Single changes to a helical minibinder against an Acinetobacter VOC family protein

Target sequence: MSKDVFAWKPHHGGISVADLDESIAWYCNYLGFELEKKQFIEQIPAQIAFIQRGDFRIELFELPNAQPLPDERRMPNLDVQTHGHKHLCFAVQDAKQAFAELREKNADIVFEAVIGGTAMGFLRDNTGNLIELIEYPDLWNNEGTAE

Starting binder sequence: MTREEAIAEIKKNYKELVEMYGYVLELLVKSGSPDEEIEELLENFEKNLKVHVKRAKKMLEEA

A model of the two together, with the target as the first chain:
């Protein structure tokens, strides 16, 4: 397979939510995002927002008649049983500390574990959408063995 | 929310918690994970359960 592909970079993930303003507040408070832009797109119709942290964004959609997540999509082990996009994952330097802070804020934590030497876990946003956190300190400069 | 609705939601939350931690426990044991990882999973289950108990108390008070 040729390595010649057009240039691209990650830009955003999309998430449908029950209440746009409540979800903007949730992602800002729990995961440190900032509101970039809100917009109504008449042609869908939808209220949308881009929230940003560093170079990555989440596009939040609110549609008036969107349906709640089915119960099986609230559980990571069940959600993967259907095709489609499943969850977003964000790296953290210290997963145990991150989940401790999330517990203090009463986040909806699904589970925390160390699997194959990697600390990780899942939480749900305020609409029930799954989010994974994975401990991956190498993204911060390959200082995983440094103090 | 009615008291009946609160009870239904509490039951759902406990069921999800137990199912998820049970699934991960089985995964770790069958894959031969170190005892340390299994022990940490059990500790995390206890921490999450305490949060759910606190949540359940609040829901019943407000129902």
């Amino acid at each position: 397979m040729s390595k010649d592909v057009f240039a691209w970079k990650p830009h955003h993930g999309g998430i449908s939510v029950a209440d746009l303003d409540e979800s903007i507040a949730w992602y800002c408070n729990y995961l440190g995002f900032e509101l970039e832009k809100k917009q109504f797109i008449e042609q869908i119709p939808a209220q949308i927002a881009f929230i940003q942290r560093g170079d990555f964004r989440i596009e939040l959609f609110e549609l008036p008649n969107a349906q709640p997540l089915p119960d099986e999509r609230r559980m990571p082990n069940l959600d993967v049983q259907t095709h489609g996009h499943k969850h977003l994952c964000f790296a953290v330097q210290d997963a145990k500390q991150a989940f401790a802070e999330l517990r203090e804020k009463n986040a909806d934590i699904v589970f925390e574990a160390v699997i194959g030497g990697t600390a990780m876990g899942f939480l749900r946003d305020n609409t029930g959408n799954l989010i994974e956190l994975i401990e991956y300190p190498d993204l911060w400069n390959n200082e995983g063995t440094a103090e | 929310m009615t008291r009946e609705e609160a009870i239904a939601e509490i039951k759902k939350n406990y069921k999800e918690l137990v199912e998820m931690y049970g699934y991960v426990l089985e995964l770790l044991v069958k894959s031969g994970s170190p005892d340390e990882e299994i022990e940490e999973l059990l500790e995390n289950f206890e921490k999450n359960l305490k949060v759910h108990v606190k949540r359940a108390k609040k829901m019943l008070e407000e129902a």

The site on this VOC family protein centers on a largely nonpolar strand, V110 to I115, interrupted by the acidic E112. Binder helix 1 lies against F111 and I115 and reaches the target's M75, P76 and N77 and the charged D71, R74 and R124. Helix 2 follows the strand from V114 back to I109, then meets the target's R103 and the loop around N106. All structures and outcomes here come from computer modelling, not from experiment. Each mutant is compared with the parent, the best design so far, and every change is in the binder.

M20Q alters a helix 1 methionine nestled among the target's M75, P76, N77, V110 and F111. The change is predicted to be neutral. Glutamine gives up M75 and N77 but keeps the rest, so a flexible side chain of similar length seems adequate even when polar.

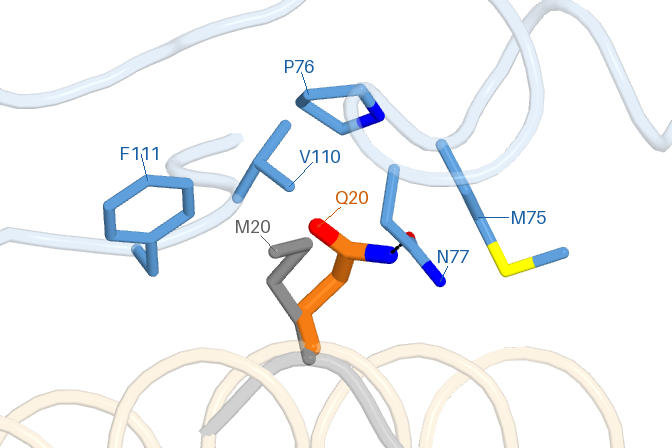
M20Q beside the target's M75, P76, N77, V110 and F111, with the old side chain gray, the new one orange and target residues blue. The close-ups each come from a single predicted structure, whose polar contacts are dashed; the text follows the consensus of the predictions, so the two can differ.

In helix 2, N44 rests against the target's E112 and hydrogen bonds to its backbone. The N44V mutant is predicted to bind worse. Valine still touches E112 but has no polar group to offer the strand, which probably explains the loss. The binder's N48 leaves I109 and bonds to E112, evidently without compensating.

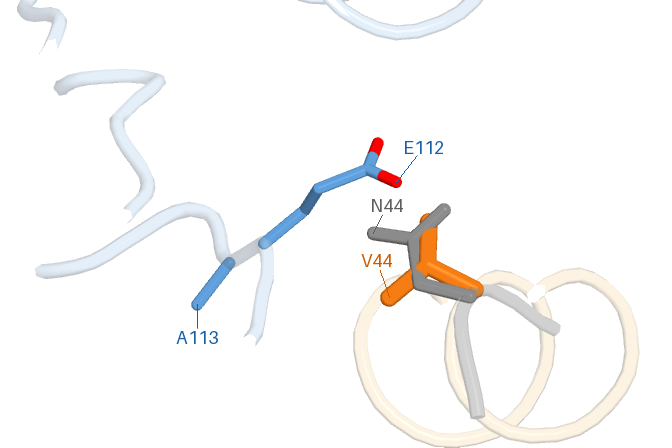
N44V with the target's E112 and A113.

E16A removes a helix 1 carboxylate that pairs with the target's R74 and R124, from a side chain that also touches M75. Predicted affinity is about the same. Alanine keeps only M75, while the binder's V51 gains contact with N106 and its H52 bonds to the I109 backbone. These distant gains may offset the missing salt bridges.

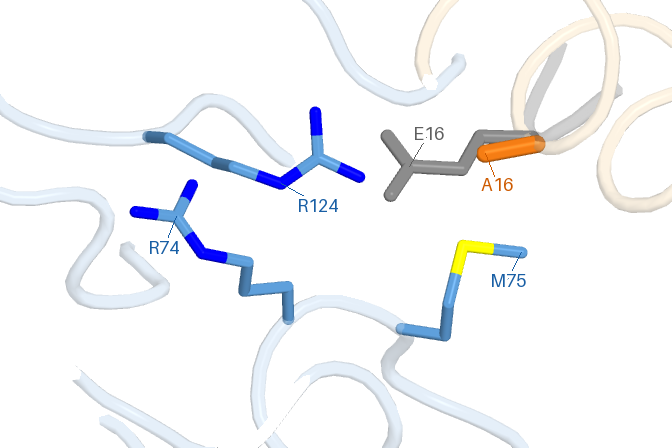
E16A with the target's R74, M75 and R124.

Y14K replaces a helix 1 tyrosine that has no steady contact with the target. This mutant is predicted to bind far better and becomes the parent. Lysine makes no steady contact either, but the binder's V51, K54 and R55 now lie against the target's N106. The effect appears indirect, perhaps a shift in how the helices sit, and the contacts do not reveal its cause.

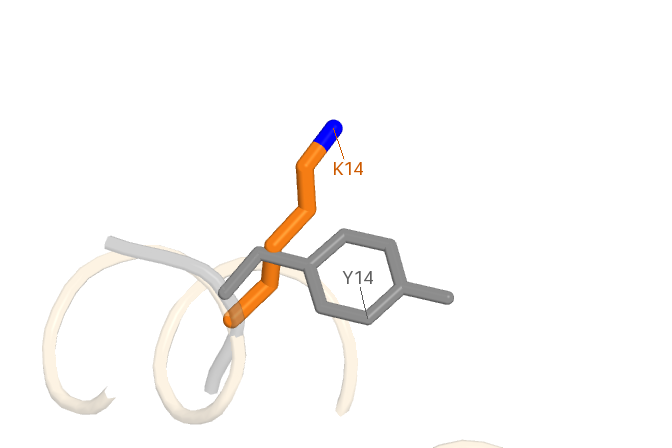
Y14K, with no target residue close enough to be drawn.

On the Y14K parent, Y21W enlarges a helix 1 ring that leans on the target's F111 and hydrogen bonds to the E112 backbone. The predicted effect is neutral, although tryptophan holds no steady target contact. The binder's H52 picks up D108 and the I109 backbone, which may make up the difference, while its K54 loses N106.

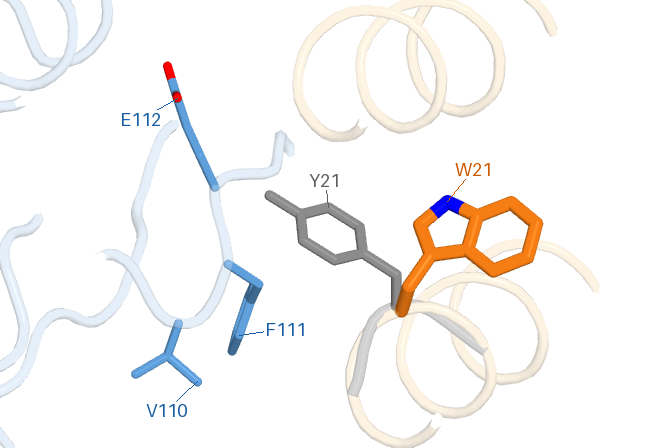
Y21W with the target's V110, F111 and E112.

R55, late in helix 2, touches the target's N106 and D108 in this parent, bonding to the backbone of the first and forming a salt bridge with the second. R55K is predicted to diminish binding. Lysine bonds to the N106 and A107 backbones but misses D108, and the binder's K54 slips off N106. Positive charge alone apparently cannot reproduce arginine's fit.

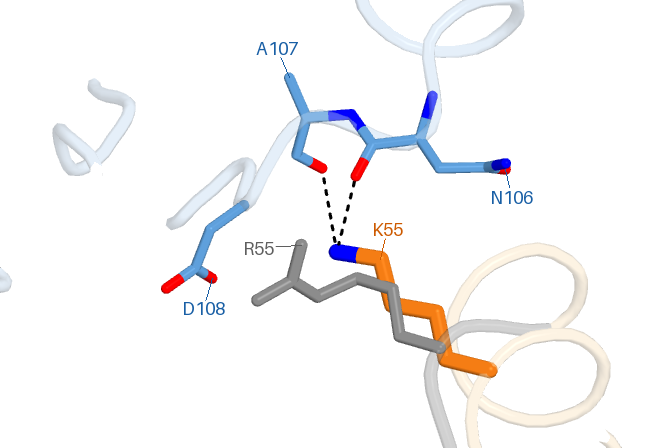
R55K with the target's N106, A107 and D108.

R55E reverses the charge of the same arginine, beside N106 and D108. Predicted affinity is lower. Glutamate only grazes N106, and the binder's V51 loses that residue too. An acid is plausibly unwelcome near the target's D108.

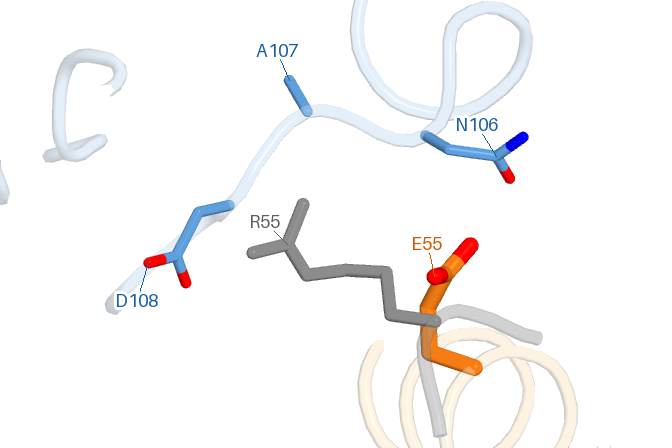
R55E with the target's N106, A107 and D108.

V24W puts a large ring in place of a helix 1 valine that touches the target's F111. It is predicted to be deleterious. Tryptophan reaches both F111 and I115, and the binder's E37 and N48 add contacts along the strand. The added contacts do not account for a loss, though the bulk may disturb how the helices settle.

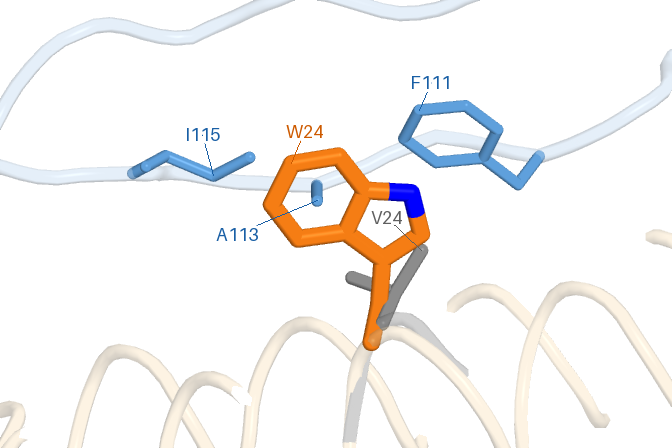
V24W with the target's F111, A113 and I115.

L17 sits in the middle of helix 1 and only brushes the target's I109 and V110. L17P is predicted to bind far worse, and the modelling finds no reliable placement for the binder. Proline lacks the backbone NH that a helix needs, so it likely distorts the segment carrying E16, M20 and Y21.

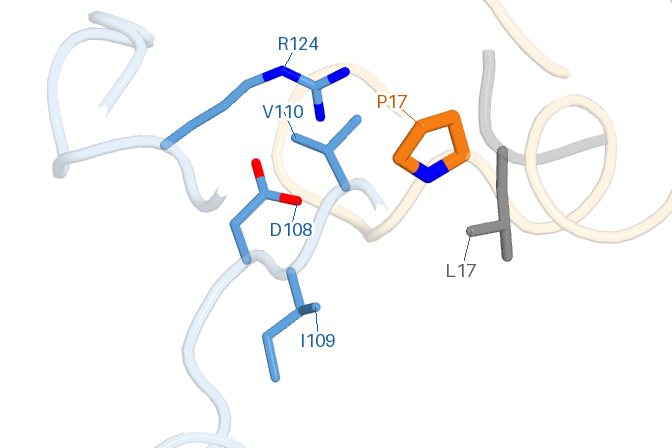
L17P with the target's D108, I109, V110 and R124.

R55Y tries an aromatic side chain where arginine engages the target's N106 and D108. The change is predicted to diminish binding. Tyrosine retains the N106 contact and backbone bond, and the binder's K54 and L41 add links to N106 and A113. D108 is lost, which may contribute, or the rigid ring may simply fit this loop poorly.

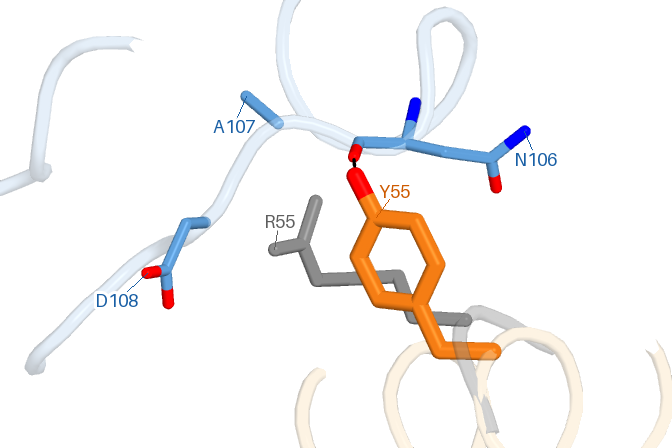
R55Y with the target's N106, A107 and D108.

N44D swaps the amide that bonds to the target's E112 backbone for a carboxylate of nearly identical shape. Predicted affinity is far lower. Aspartate cannot donate that hydrogen bond and puts negative charge beside E112, and the binder's Y21 loses its own bond to the same backbone. Repulsion on top of lost bonds would explain a larger drop than with valine.

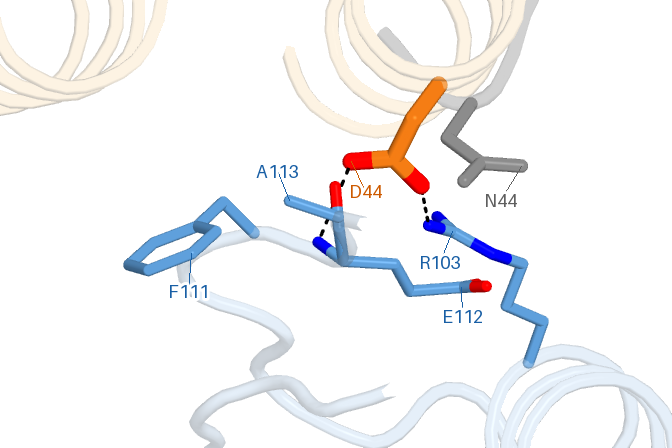
N44D with the target's R103, F111, E112 and A113.

E16S shortens the glutamate that pairs with the target's R74 and R124, touches M75 and, in this parent, lies near D71. The mutant is predicted to bind worse. Serine keeps only a hydrogen bond to R124, while the binder's E9 takes up R74. Alanine, tolerated in the earlier parent, also lacked the salt bridges, so the difference may lie in serine's loss of M75, its weaker helix preference or the changed background.

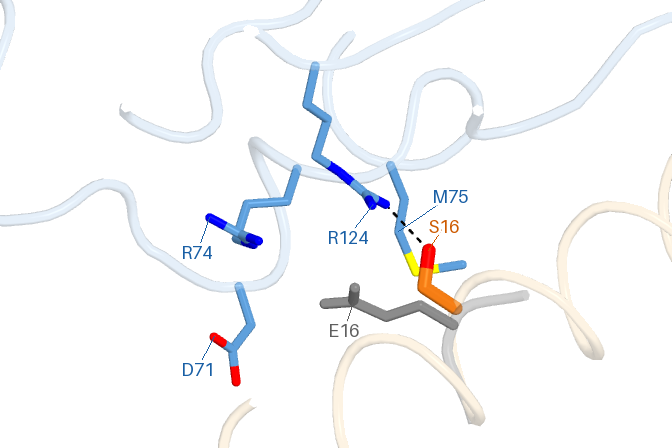
E16S with the target's D71, R74, M75 and R124.

K47 of helix 2 lies against the target's R103, positive charge beside positive charge. K47P is predicted to be neutral. Proline still touches R103, and the binder's E37, N48 and H52 gain contacts with I115, E112 and D108. Relief from repulsion may balance the usual cost of proline in a helix.

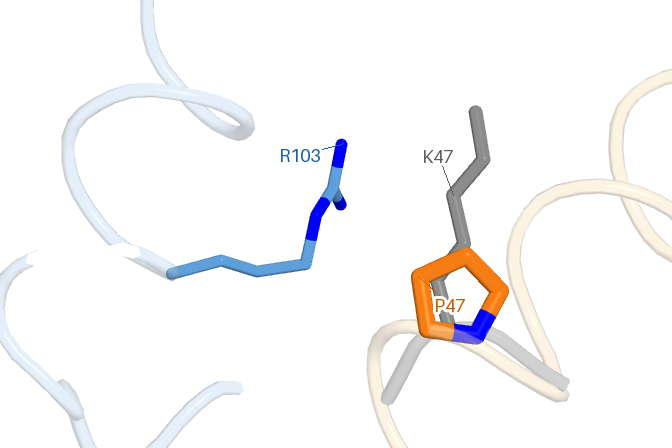
K47P with the target's R103.

M20W brings a bulky ring to the methionine's place among the target's M75, P76, N77, V110 and F111. It is predicted to be strongly deleterious. Tryptophan touches all but N77, yet the binder's Y21 loses its bond to the E112 backbone. Since glutamine was tolerated without N77, the likelier problem is size, with the ring pushing helix 1 out of position.

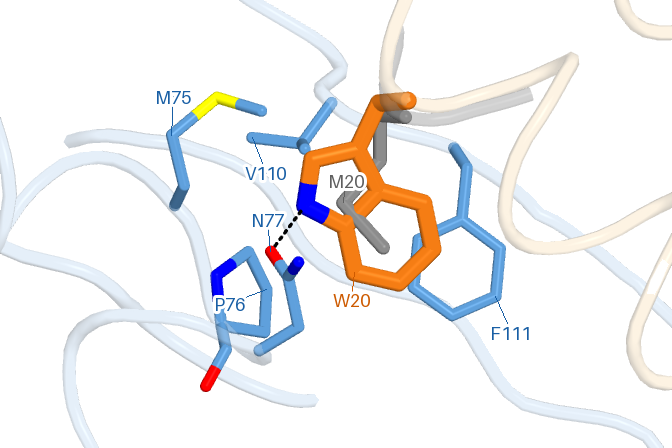
M20W with the target's M75, P76, N77, V110 and F111.

E16R reverses the charge facing the target's D71, R74 and R124, next to M75. Binding is predicted to be worse. Arginine keeps M75 and forms a salt bridge with D71, but also sits close to R74 and R124, and their repulsion probably outweighs the new pairing.

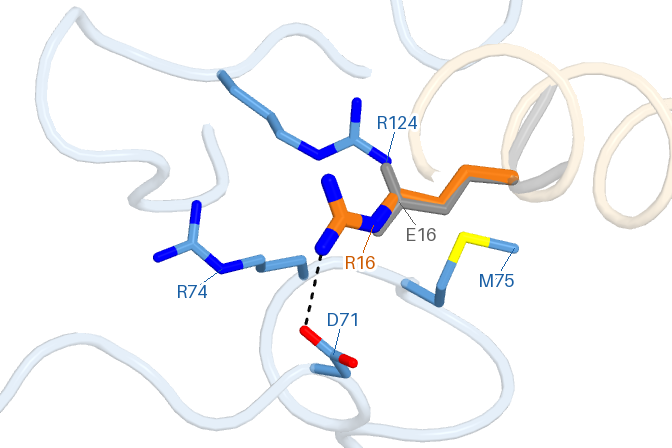
E16R with the target's D71, R74, M75 and R124.

R55L substitutes a nonpolar side chain for the arginine that holds the target's N106 and D108. Predicted affinity is essentially unchanged. Leucine merely rests against N106, and the binder's K54 loses its contact there. The salt bridge and backbone bond therefore look dispensable, and their loss cannot by itself explain the other mutants at this position. Leucine's compact, helix-friendly side chain may compensate.

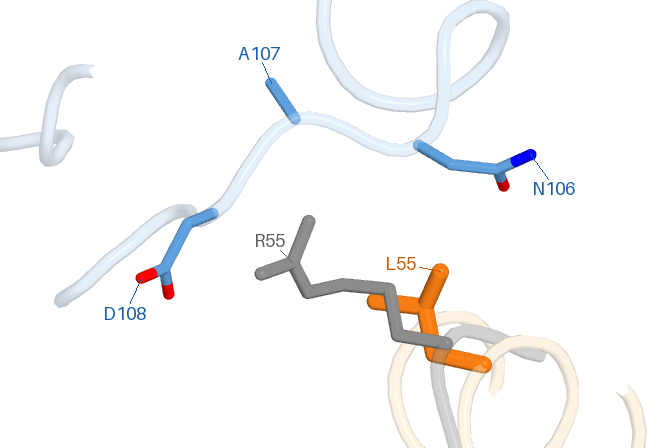
R55L with the target's N106, A107 and D108.

N48D places a negative charge on a helix 2 residue that touches the target's I109. It is predicted to boost binding, and Y14K/N48D becomes the parent. Aspartate keeps I109 and adds a salt bridge with R103, the likely source of the gain. The binder's L27 and L41 also meet I115 and A113, though its E37 loses a bond to G117 and its E40 nears the like-charged E112. The same substitution that met an acid at position 44 meets a base here, one helical turn away.

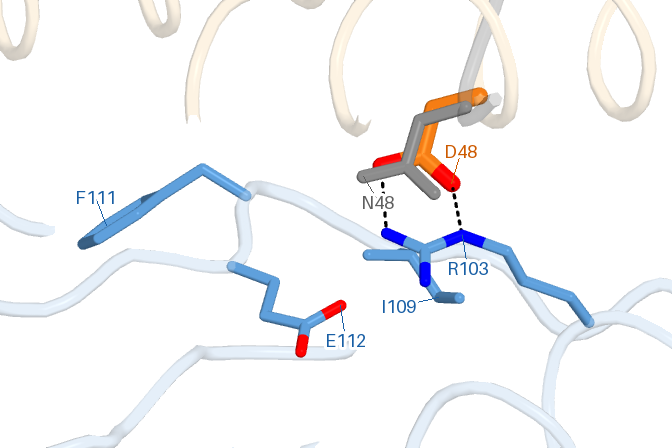
N48D with the target's R103, I109, F111 and E112.

H52F, made on Y14K/N48D, changes a helix 2 histidine with no steady target contact. The mutant is predicted to bind about as well as its parent. Phenylalanine finds no lasting partner either, and the binder's L27 loses I115 at no apparent cost.

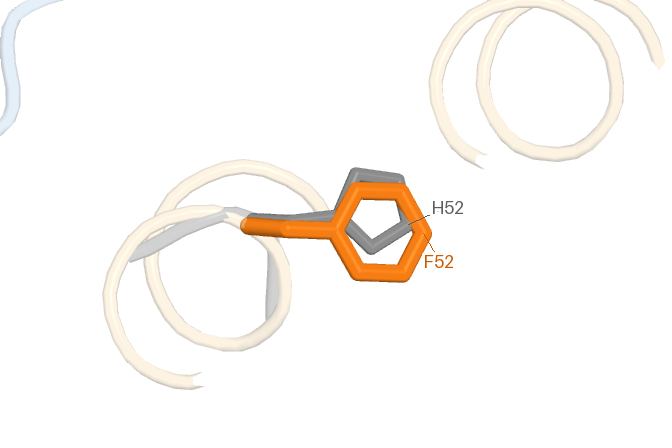
H52F, with no target residue close enough to be drawn.

The best design is Y14K/N48D, which has a confidently modelled interface and is predicted to bind far better than the starting binder.

Final binder sequence: MTREEAIAEIKKNKKELVEMYGYVLELLVKSGSPDEEIEELLENFEKDLKVHVKRAKKMLEEA

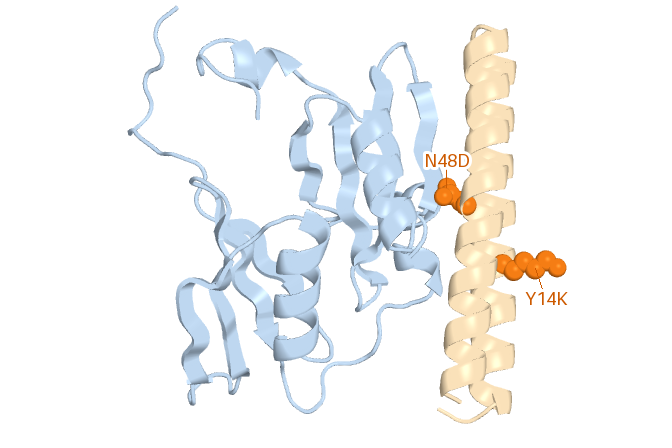
The final complex, with the target pale blue, the binder pale orange and the side chains changed by Y14K/N48D as orange spheres.

For this target, the predictions favor an unbroken helix 1 with modestly sized side chains over F111: methionine or glutamine at binder position 20 and valine at 24, with tryptophan avoided at both and proline avoided at 17. Y21 joins this patch, though tryptophan is tolerated there, and L27 and L28 cover the target's I115. Lysine is strongly preferred to tyrosine at 14, despite making no steady contact.

Around that patch, the predictions favor matching each polar group to its neighbor. Position 44 suits asparagine, which bonds to the target's E112 backbone, rather than valine or, above all, aspartate. Position 48 suits aspartate, facing R103. Position 16 suits glutamate, facing R74 and R124, with alanine tolerated in the starting design and serine and arginine disfavored. At 55, beside the target's N106 and D108, arginine or leucine is preferred to lysine, glutamate or tyrosine.